User: The target is a PH domain-containing protein from Desulfocapsaceae.

Target sequence: MKIFIGITQNQEEIQRLLTYQGGTKDSLTELGPFLSQEDALLWLNHLKEKIRNLEELSSMENTSKDGGWYGFTFEQI

Starting nanobody, numbered sequentially along the chain: QVQLQESGGGLVQAGGSLRLSCAASGRVFSIFALGWYRQAPGKERELVATISIGGSTNYADSVRGRFTIARDNAKNTVYLQMNSLNPEDTAVYYCNAHLGVISRRIRFDYWGQGTQVTVSS

This is the structural model for those sequences.
Amino acid sequence: MKIFIGITQNQEEIQRLLTYQGGTKDSLTELGPFLSQEDALLWLNHLKEKIRNLEELSSMENTSKDGGWYGFTFEQI
Amino acid sequence: QVQLQESGGGLVQAGGSLRLSCAASGRVFSIFALGWYRQAPGKERELVATISIGGSTNYADSVRGRFTIARDNAKNTVYLQMNSLNPEDTAVYYCNAHLGVISRRIRFDYWGQGTQVTVSS
């Protein structure tokens, strides 16, 4: 069982990542916006320290320097 | 590790006000969603109020308009201002911090030990 985690400025990218990785829609969680990219990274790194089977996905669609940052997780079955 | 410590509970007359505080230890207060829950003797713990990492608030119907949740990230503290208290608000109040539901299988919640609020008629 594999759990994916990431941060992104584009919430629509989350759906594309879910589909590409073969994730289940029922397992998707999203939160945010964080107050800053720094806070989103702190969230990401804190969870990676606590949960051993997380795999980080890199966002490819961050097009705004001033846009909000969102976190997400989902499972691959 | 995150530890939560509530304070500000006590005895108050009906119609009165109290302000609860919950101080968090640890590095990363700003990434938590925060909430207050309460449990009266013989009853299940129930949600009172939540505040998201972005500051959006939500309240149980029984307290809406009377209670206000607020967060102060600089002080690592979340507050519950309780006005117009009545005896049915008597309960142990618990502070909660969480990083969201992770993949519906893993939940990272931290809970305080609780503070007693008693409202006399």

Reply: All structures and effects on binding described here are computational predictions, not measurements.

User: What happens if the binder takes Ile53 to Thr and Phe108 to Ile?

Reply: Ile53, in CDR2, rests against target Phe34, while Phe108, in CDR3, touches target Leu47, Lys50 and Ile51. The pair is predicted to be harmless but brings no gain, so the starting design remains the incumbent. Thr53 still meets Phe34, and Ile108 keeps only Leu47, suggesting some tolerance for smaller side chains here.

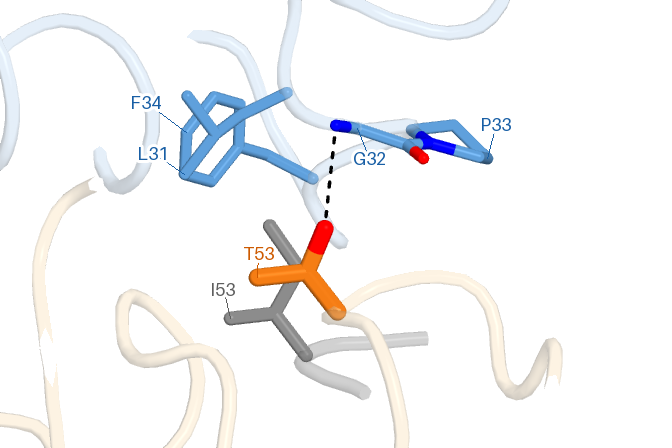
Ile53 to Thr near target Pro33 and Phe34, with the old side chain gray, the new one orange and target residues blue. Here and below, any dashes link polar atoms that lie close in one sampled model; a bond that most other predictions lack is treated as absent in the text.

User: What about Ser103 to Gln with Arg105 to Pro?

Reply: In CDR3, Ser103 touches target Ile3 and hydrogen-bonds to Glu75 and, through the backbone, Thr73. Arg105 touches target Met1 and forms a salt bridge with Glu75. This mutant is predicted to diminish binding and is dropped. No reliable pose emerges, but proline removes the charge paired with Glu75 and may also distort the loop.

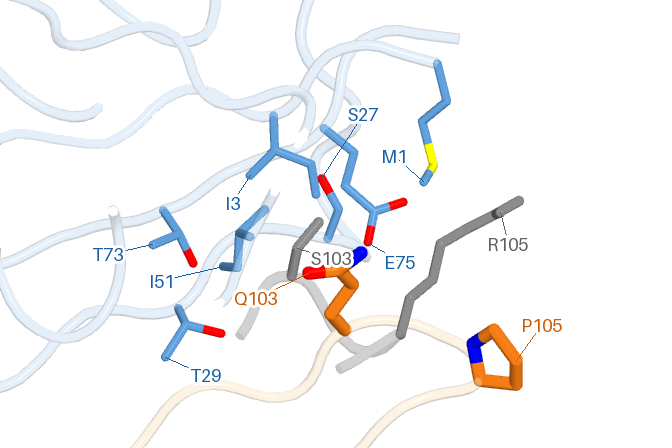
Ser103 to Gln and Arg105 to Pro, near target Met1, Ile3, Thr73 and Glu75.

User: And Ile31 to Asp with Arg105 to Ser?

Reply: Ile31, in CDR1, lies against target Phe34, Asp39, Leu42 and Trp43, and Arg105 pairs with target Glu75. The mutant is far less likely to bind, by the model, so the incumbent stays. Its placement is uncertain. A negative charge on a largely hydrophobic patch beside Asp39 could be costly, as could losing the salt bridge.

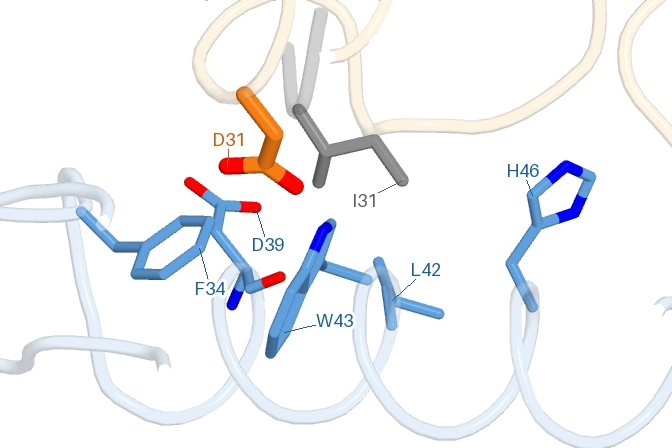
Ile31 to Asp, beside target Phe34, Asp39, Leu42 and Trp43.

User: How do Val28 to Gly and Ile102 to Leu fare?

Reply: Val28, in CDR1, contacts target Leu42, and Ile102, in CDR3, contacts target Leu47, Ile51 and Thr73. The combination is computed to be neutral and is not adopted. Gly28 only grazes Leu42 and Leu102 loses Ile51, while binder Ile106 picks up target Ile3, which may offset those losses.

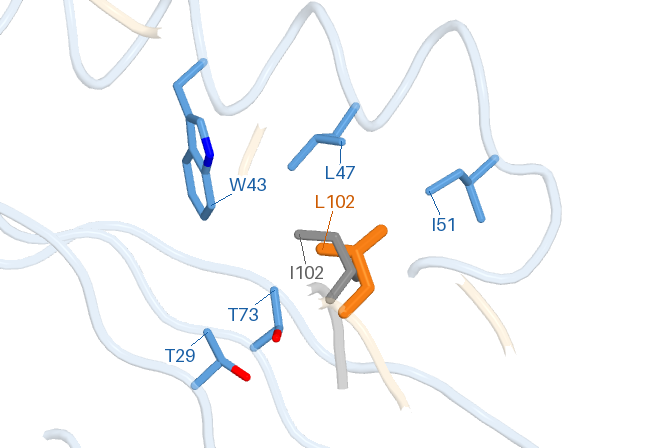
Ile102 to Leu, with target Leu47, Ile51 and Thr73.

User: What does Val101 to Phe do alone?

Reply: Val101, in CDR3, makes a backbone hydrogen bond to Thr29 on a target strand. The substitution is predicted to boost binding, and this mutant becomes the incumbent. Phe101 lacks that bond and only brushes target Thr29 and Thr73, while binder Phe108 loses target Leu47. These contacts do not explain the gain.

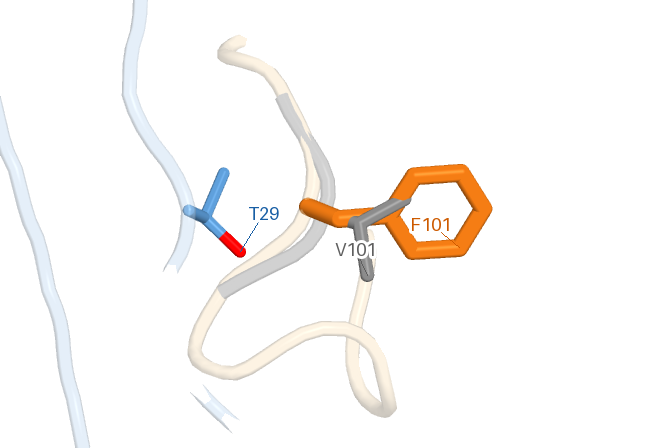
Val101 to Phe, next to target Thr29.

User: On that background, what of Ser103 to Pro and Tyr110 to Arg?

Reply: Ser103 has its backbone bond to target Thr73 and touches Glu75, while Tyr110, also in CDR3, hydrogen-bonds to target Lys50. The pair is predicted to be very harmful and is discarded. There is no dependable structure to inspect. Proline lacks a backbone amide hydrogen and may disrupt pairing with the target strand, and arginine may repel Lys50.

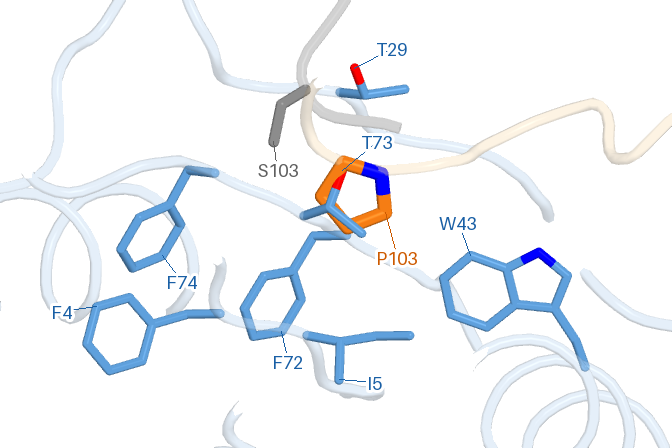
Ser103 to Pro, laid onto the earlier design's pose, near target Phe72, Thr73 and Phe74.

User: What if Ile31 to Leu is the only substitution?

Reply: In the incumbent, Ile31 sits against Asp39, Leu42 and Trp43 of a target helix. The change is computed to be strongly unfavorable, so isoleucine stays. The model cannot place this mutant with confidence. Since both residues have the same size and similar hydrophobicity, side-chain shape may matter at this patch.

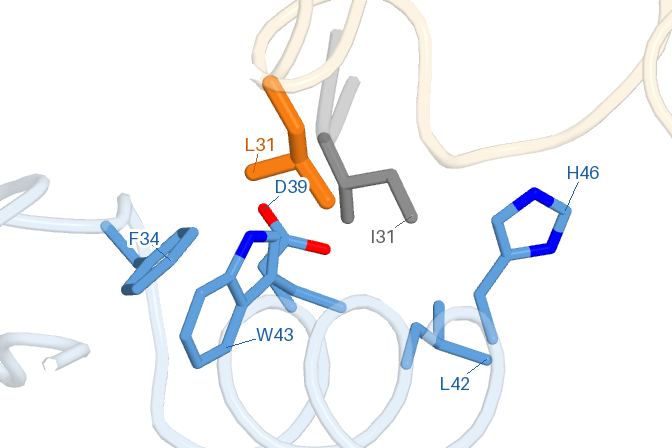
Ile31 to Leu, facing target Asp39, Leu42 and Trp43.

User: How about Ile102 to Tyr with Phe108 to Arg?

Reply: Ile102 nestles among target Leu47, Ile51 and Thr73, and Phe108 leans on target Lys50 and Ile51. These substitutions are predicted to diminish binding sharply and are not kept. The new contacts are unresolved. Tyrosine may be too bulky for its site, and arginine would bring positive charge near Lys50, but their effects cannot be separated.

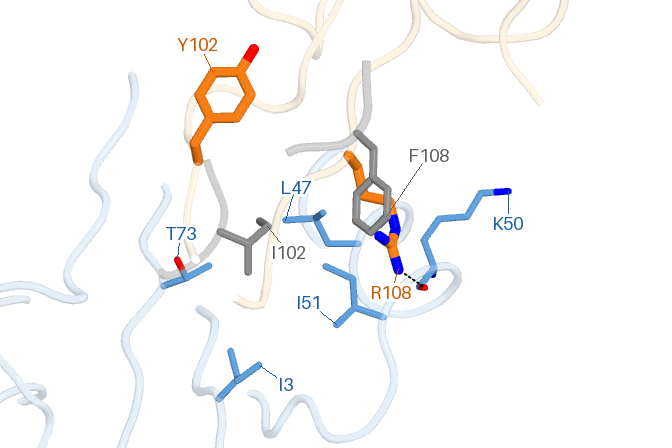
Ile102 to Tyr and Phe108 to Arg, with target Leu47, Lys50, Ile51 and Thr73.

User: And Ser30 to Asn with Phe108 to Trp?

Reply: Ser30, in CDR1, hydrogen-bonds to target Asp39, and Phe108 covers target Lys50 and Ile51. By the model, this mutant is less likely to bind, and the incumbent holds. Asn30 retains the bond and presses against Asp39, and binder Ile31 gains target Phe34, but Trp108 keeps only Ile51. The larger ring may fit poorly, although asparagine could also contribute.

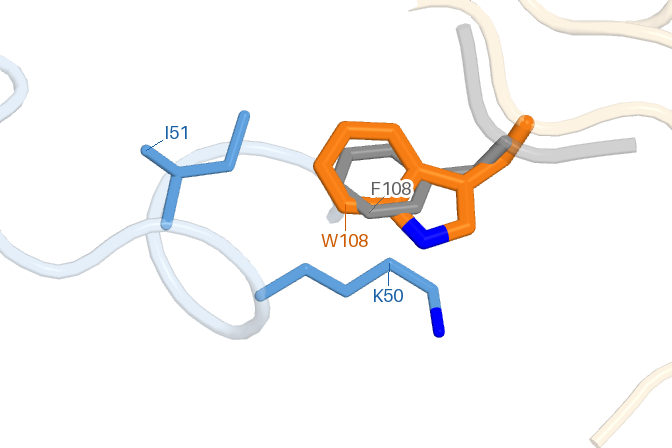
Phe108 to Trp, beside target Lys50 and Ile51.

User: What comes of Ile31 to Tyr with Phe108 to Tyr?

Reply: Ile31 touches target Asp39, Leu42 and Trp43, and Phe108 touches target Lys50 and Ile51. The pair is predicted to be helpful, and both join Phe101 in the new incumbent.

Each tyrosine preserves the earlier contacts, and Tyr31 also reaches target Phe34 and hydrogen-bonds to His46. Binder Phe32 and Tyr110 settle against His46 too, though Tyr110 gives up its bond to Lys50. A ring that spans the hydrophobic patch and offers histidine a polar partner is a plausible reason, but neither substitution is tested alone.

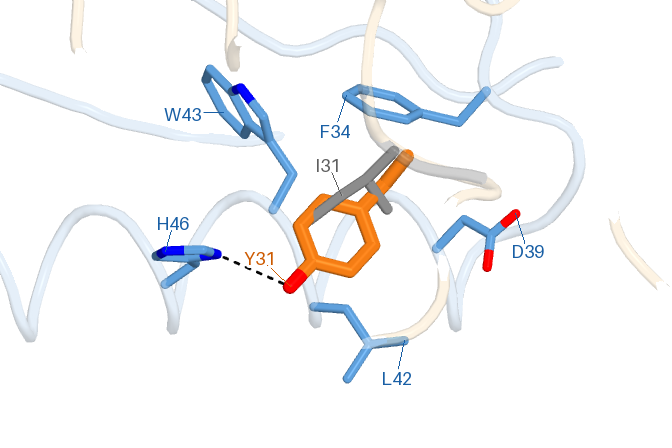
Ile31 to Tyr, among target Phe34, Asp39, Leu42, Trp43 and His46.

User: From there, what does Ser103 to Gly do?

Reply: Ser103 still has a backbone bond to target Thr73 and contact with Glu75. Glycine is computed to be unfavorable and is left out. The Thr73 bond survives, but binder Arg104 trades hydrogen bonds with target Asp26 and Thr29 for a backbone bond to Glu75, and binder Arg105 loses its salt bridge. Added flexibility may let the neighboring arginines shift.

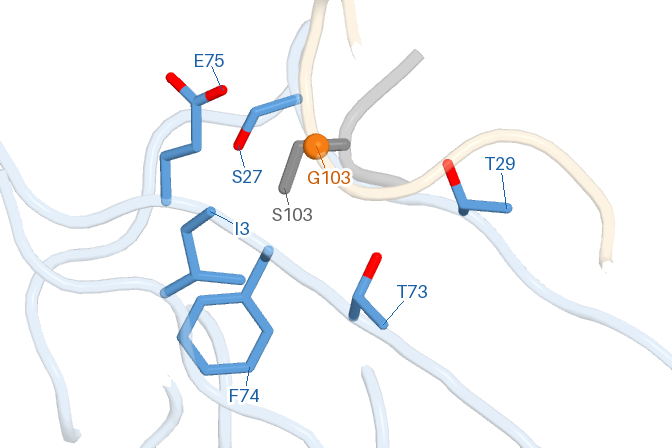
Ser103 to Gly, near target Thr29, Thr73 and Glu75.

User: What about Leu99 to Asp with Arg105 to Tyr?

Reply: Leu99, in CDR3, lies against target Trp43, His46 and Leu47, with a backbone hydrogen bond to Trp43. Arg105 makes the salt bridge to target Glu75. The mutant is predicted to be severely harmful and is set aside. It has no trustworthy pose, but burying a charge against the helix and removing the salt bridge are both plausible costs.

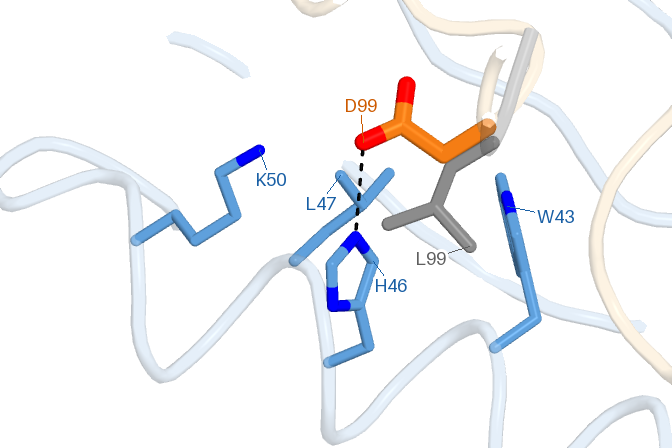
Leu99 to Asp, facing target Trp43, His46 and Leu47.

User: And Leu99 to Ala by itself?

Reply: This replaces the same leucine against target Trp43, His46 and Leu47. The mutant is much less likely to bind, by the model, so leucine stays. Although no clear binding arrangement emerges, alanine adds no charge, which suggests that losing leucine's hydrophobic bulk is enough to undermine the interface.

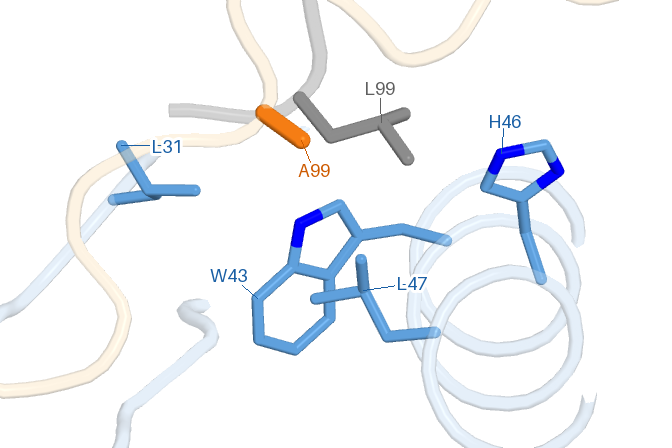
Leu99 to Ala, with target Leu31, Trp43, His46 and Leu47.

User: How do Ile102 to Val and Ser103 to Ala fare?

Reply: Ile102 now contacts target Ile3, Leu47, Ile51 and Thr73, while Ser103 bonds to Thr73 and touches Glu75. Together the substitutions are predicted to boost binding, and both enter the incumbent. Val102 keeps the same partners, and Ala103 holds the backbone bond but loses Glu75. The serine hydroxyl seems dispensable, and alanine may restrain the loop better than glycine, though the contacts give no clear reason for the gain.

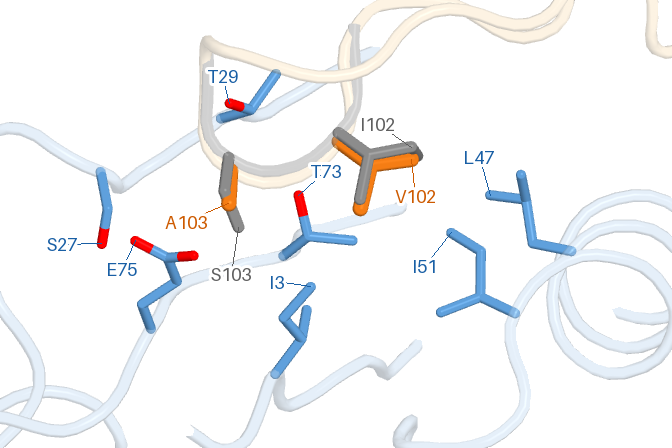
Ile102 to Val and Ser103 to Ala, near target Ile3, Leu47, Ile51, Thr73 and Glu75.

User: What happens with Ser30 to Gly and Leu99 to Phe?

Reply: Ser30 hydrogen-bonds to target Asp39, and Leu99 sits on target Trp43, His46 and Leu47. The pair is computed to be highly unfavorable and is rejected. Gly30 makes no lasting contact, and Phe99 keeps leucine's neighbors but loses the backbone bond to Trp43.

CDR1 contacts also shift. Binder Arg27 leaves target His46 and Glu49 for a salt bridge with Glu38, binder Val28 replaces Tyr31 against target Leu42, and Tyr31 bonds to the backbone of target Leu35. The bulkier ring, the missing serine bond or both may displace the loops.

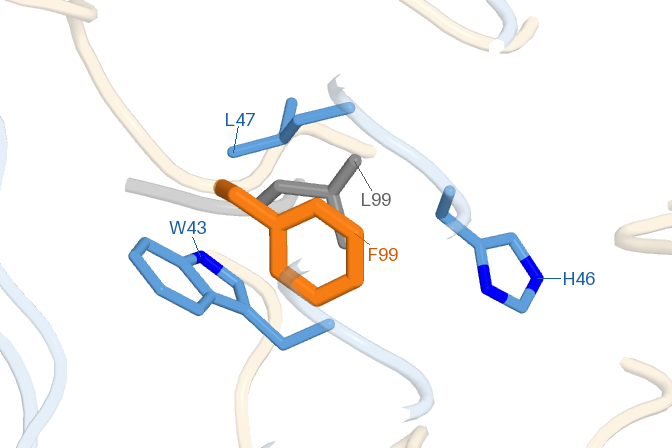
Leu99 to Phe, against target Trp43, His46 and Leu47.

User: And Tyr31 to Arg with Gly54 to Asn?

Reply: Tyr31 spans target Phe34, Asp39, Leu42 and Trp43 and bonds to His46, while Gly54, in CDR2, just skims target Pro33. This mutant is predicted to diminish binding greatly, leaving the incumbent in place. Its pose is unresolved. Arginine probably replaces the aromatic packing poorly, and asparagine might crowd or strain CDR2.

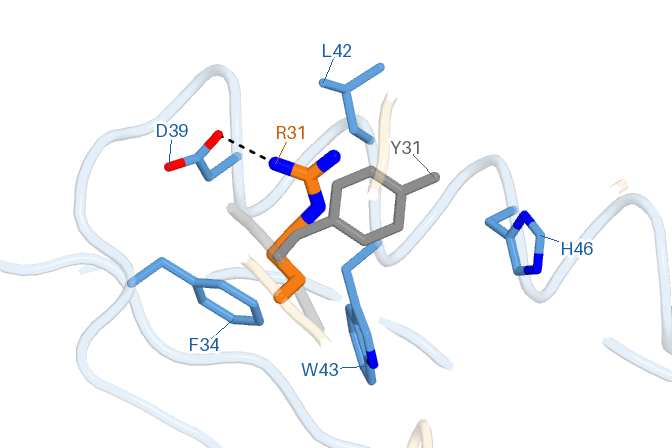
Tyr31 to Arg, among target Phe34, Asp39, Leu42, Trp43 and His46.

User: Which design is best overall, and what does this target want?

Reply: The best carries Ile31 to Tyr, Val101 to Phe, Ile102 to Val, Ser103 to Ala and Phe108 to Tyr. By the model, it is far more likely to bind than the start, with moderate confidence in its interface.

Its sequence: QVQLQESGGGLVQAGGSLRLSCAASGRVFSYFALGWYRQAPGKERELVATISIGGSTNYADSVRGRFTIARDNAKNTVYLQMNSLNPEDTAVYYCNAHLGFVARRIRYDYWGQGTQVTVSS

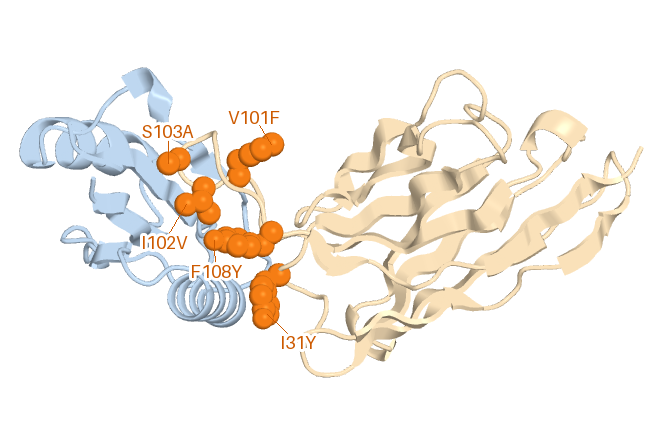
The whole final complex, with the target pale blue, the binder pale orange and side chains that differ from the start as orange spheres.

The predictions favor a close fit to the target helix around Trp43 and His46, with leucine at binder position 99 and tyrosine at 31. They favor a modest aliphatic residue at 102 against target Leu47 and Ile51, and alanine or serine at 103, preserving the backbone bond to target Thr73. Phenylalanine is preferred to valine at 101 for unclear reasons, while 108 accommodates tyrosine, phenylalanine or isoleucine. Around this core, the best design pairs binder Ser30, Arg27 and Arg105 with target Asp39, Glu49 and Glu75, respectively.

The predictions argue most directly against alanine at 99, leucine at 31 and glycine at 103. Paired substitutions also suggest avoiding charge at 31, aspartate or phenylalanine at 99, a bulky ring at 102, proline at 103 and loss of the Arg105 salt bridge.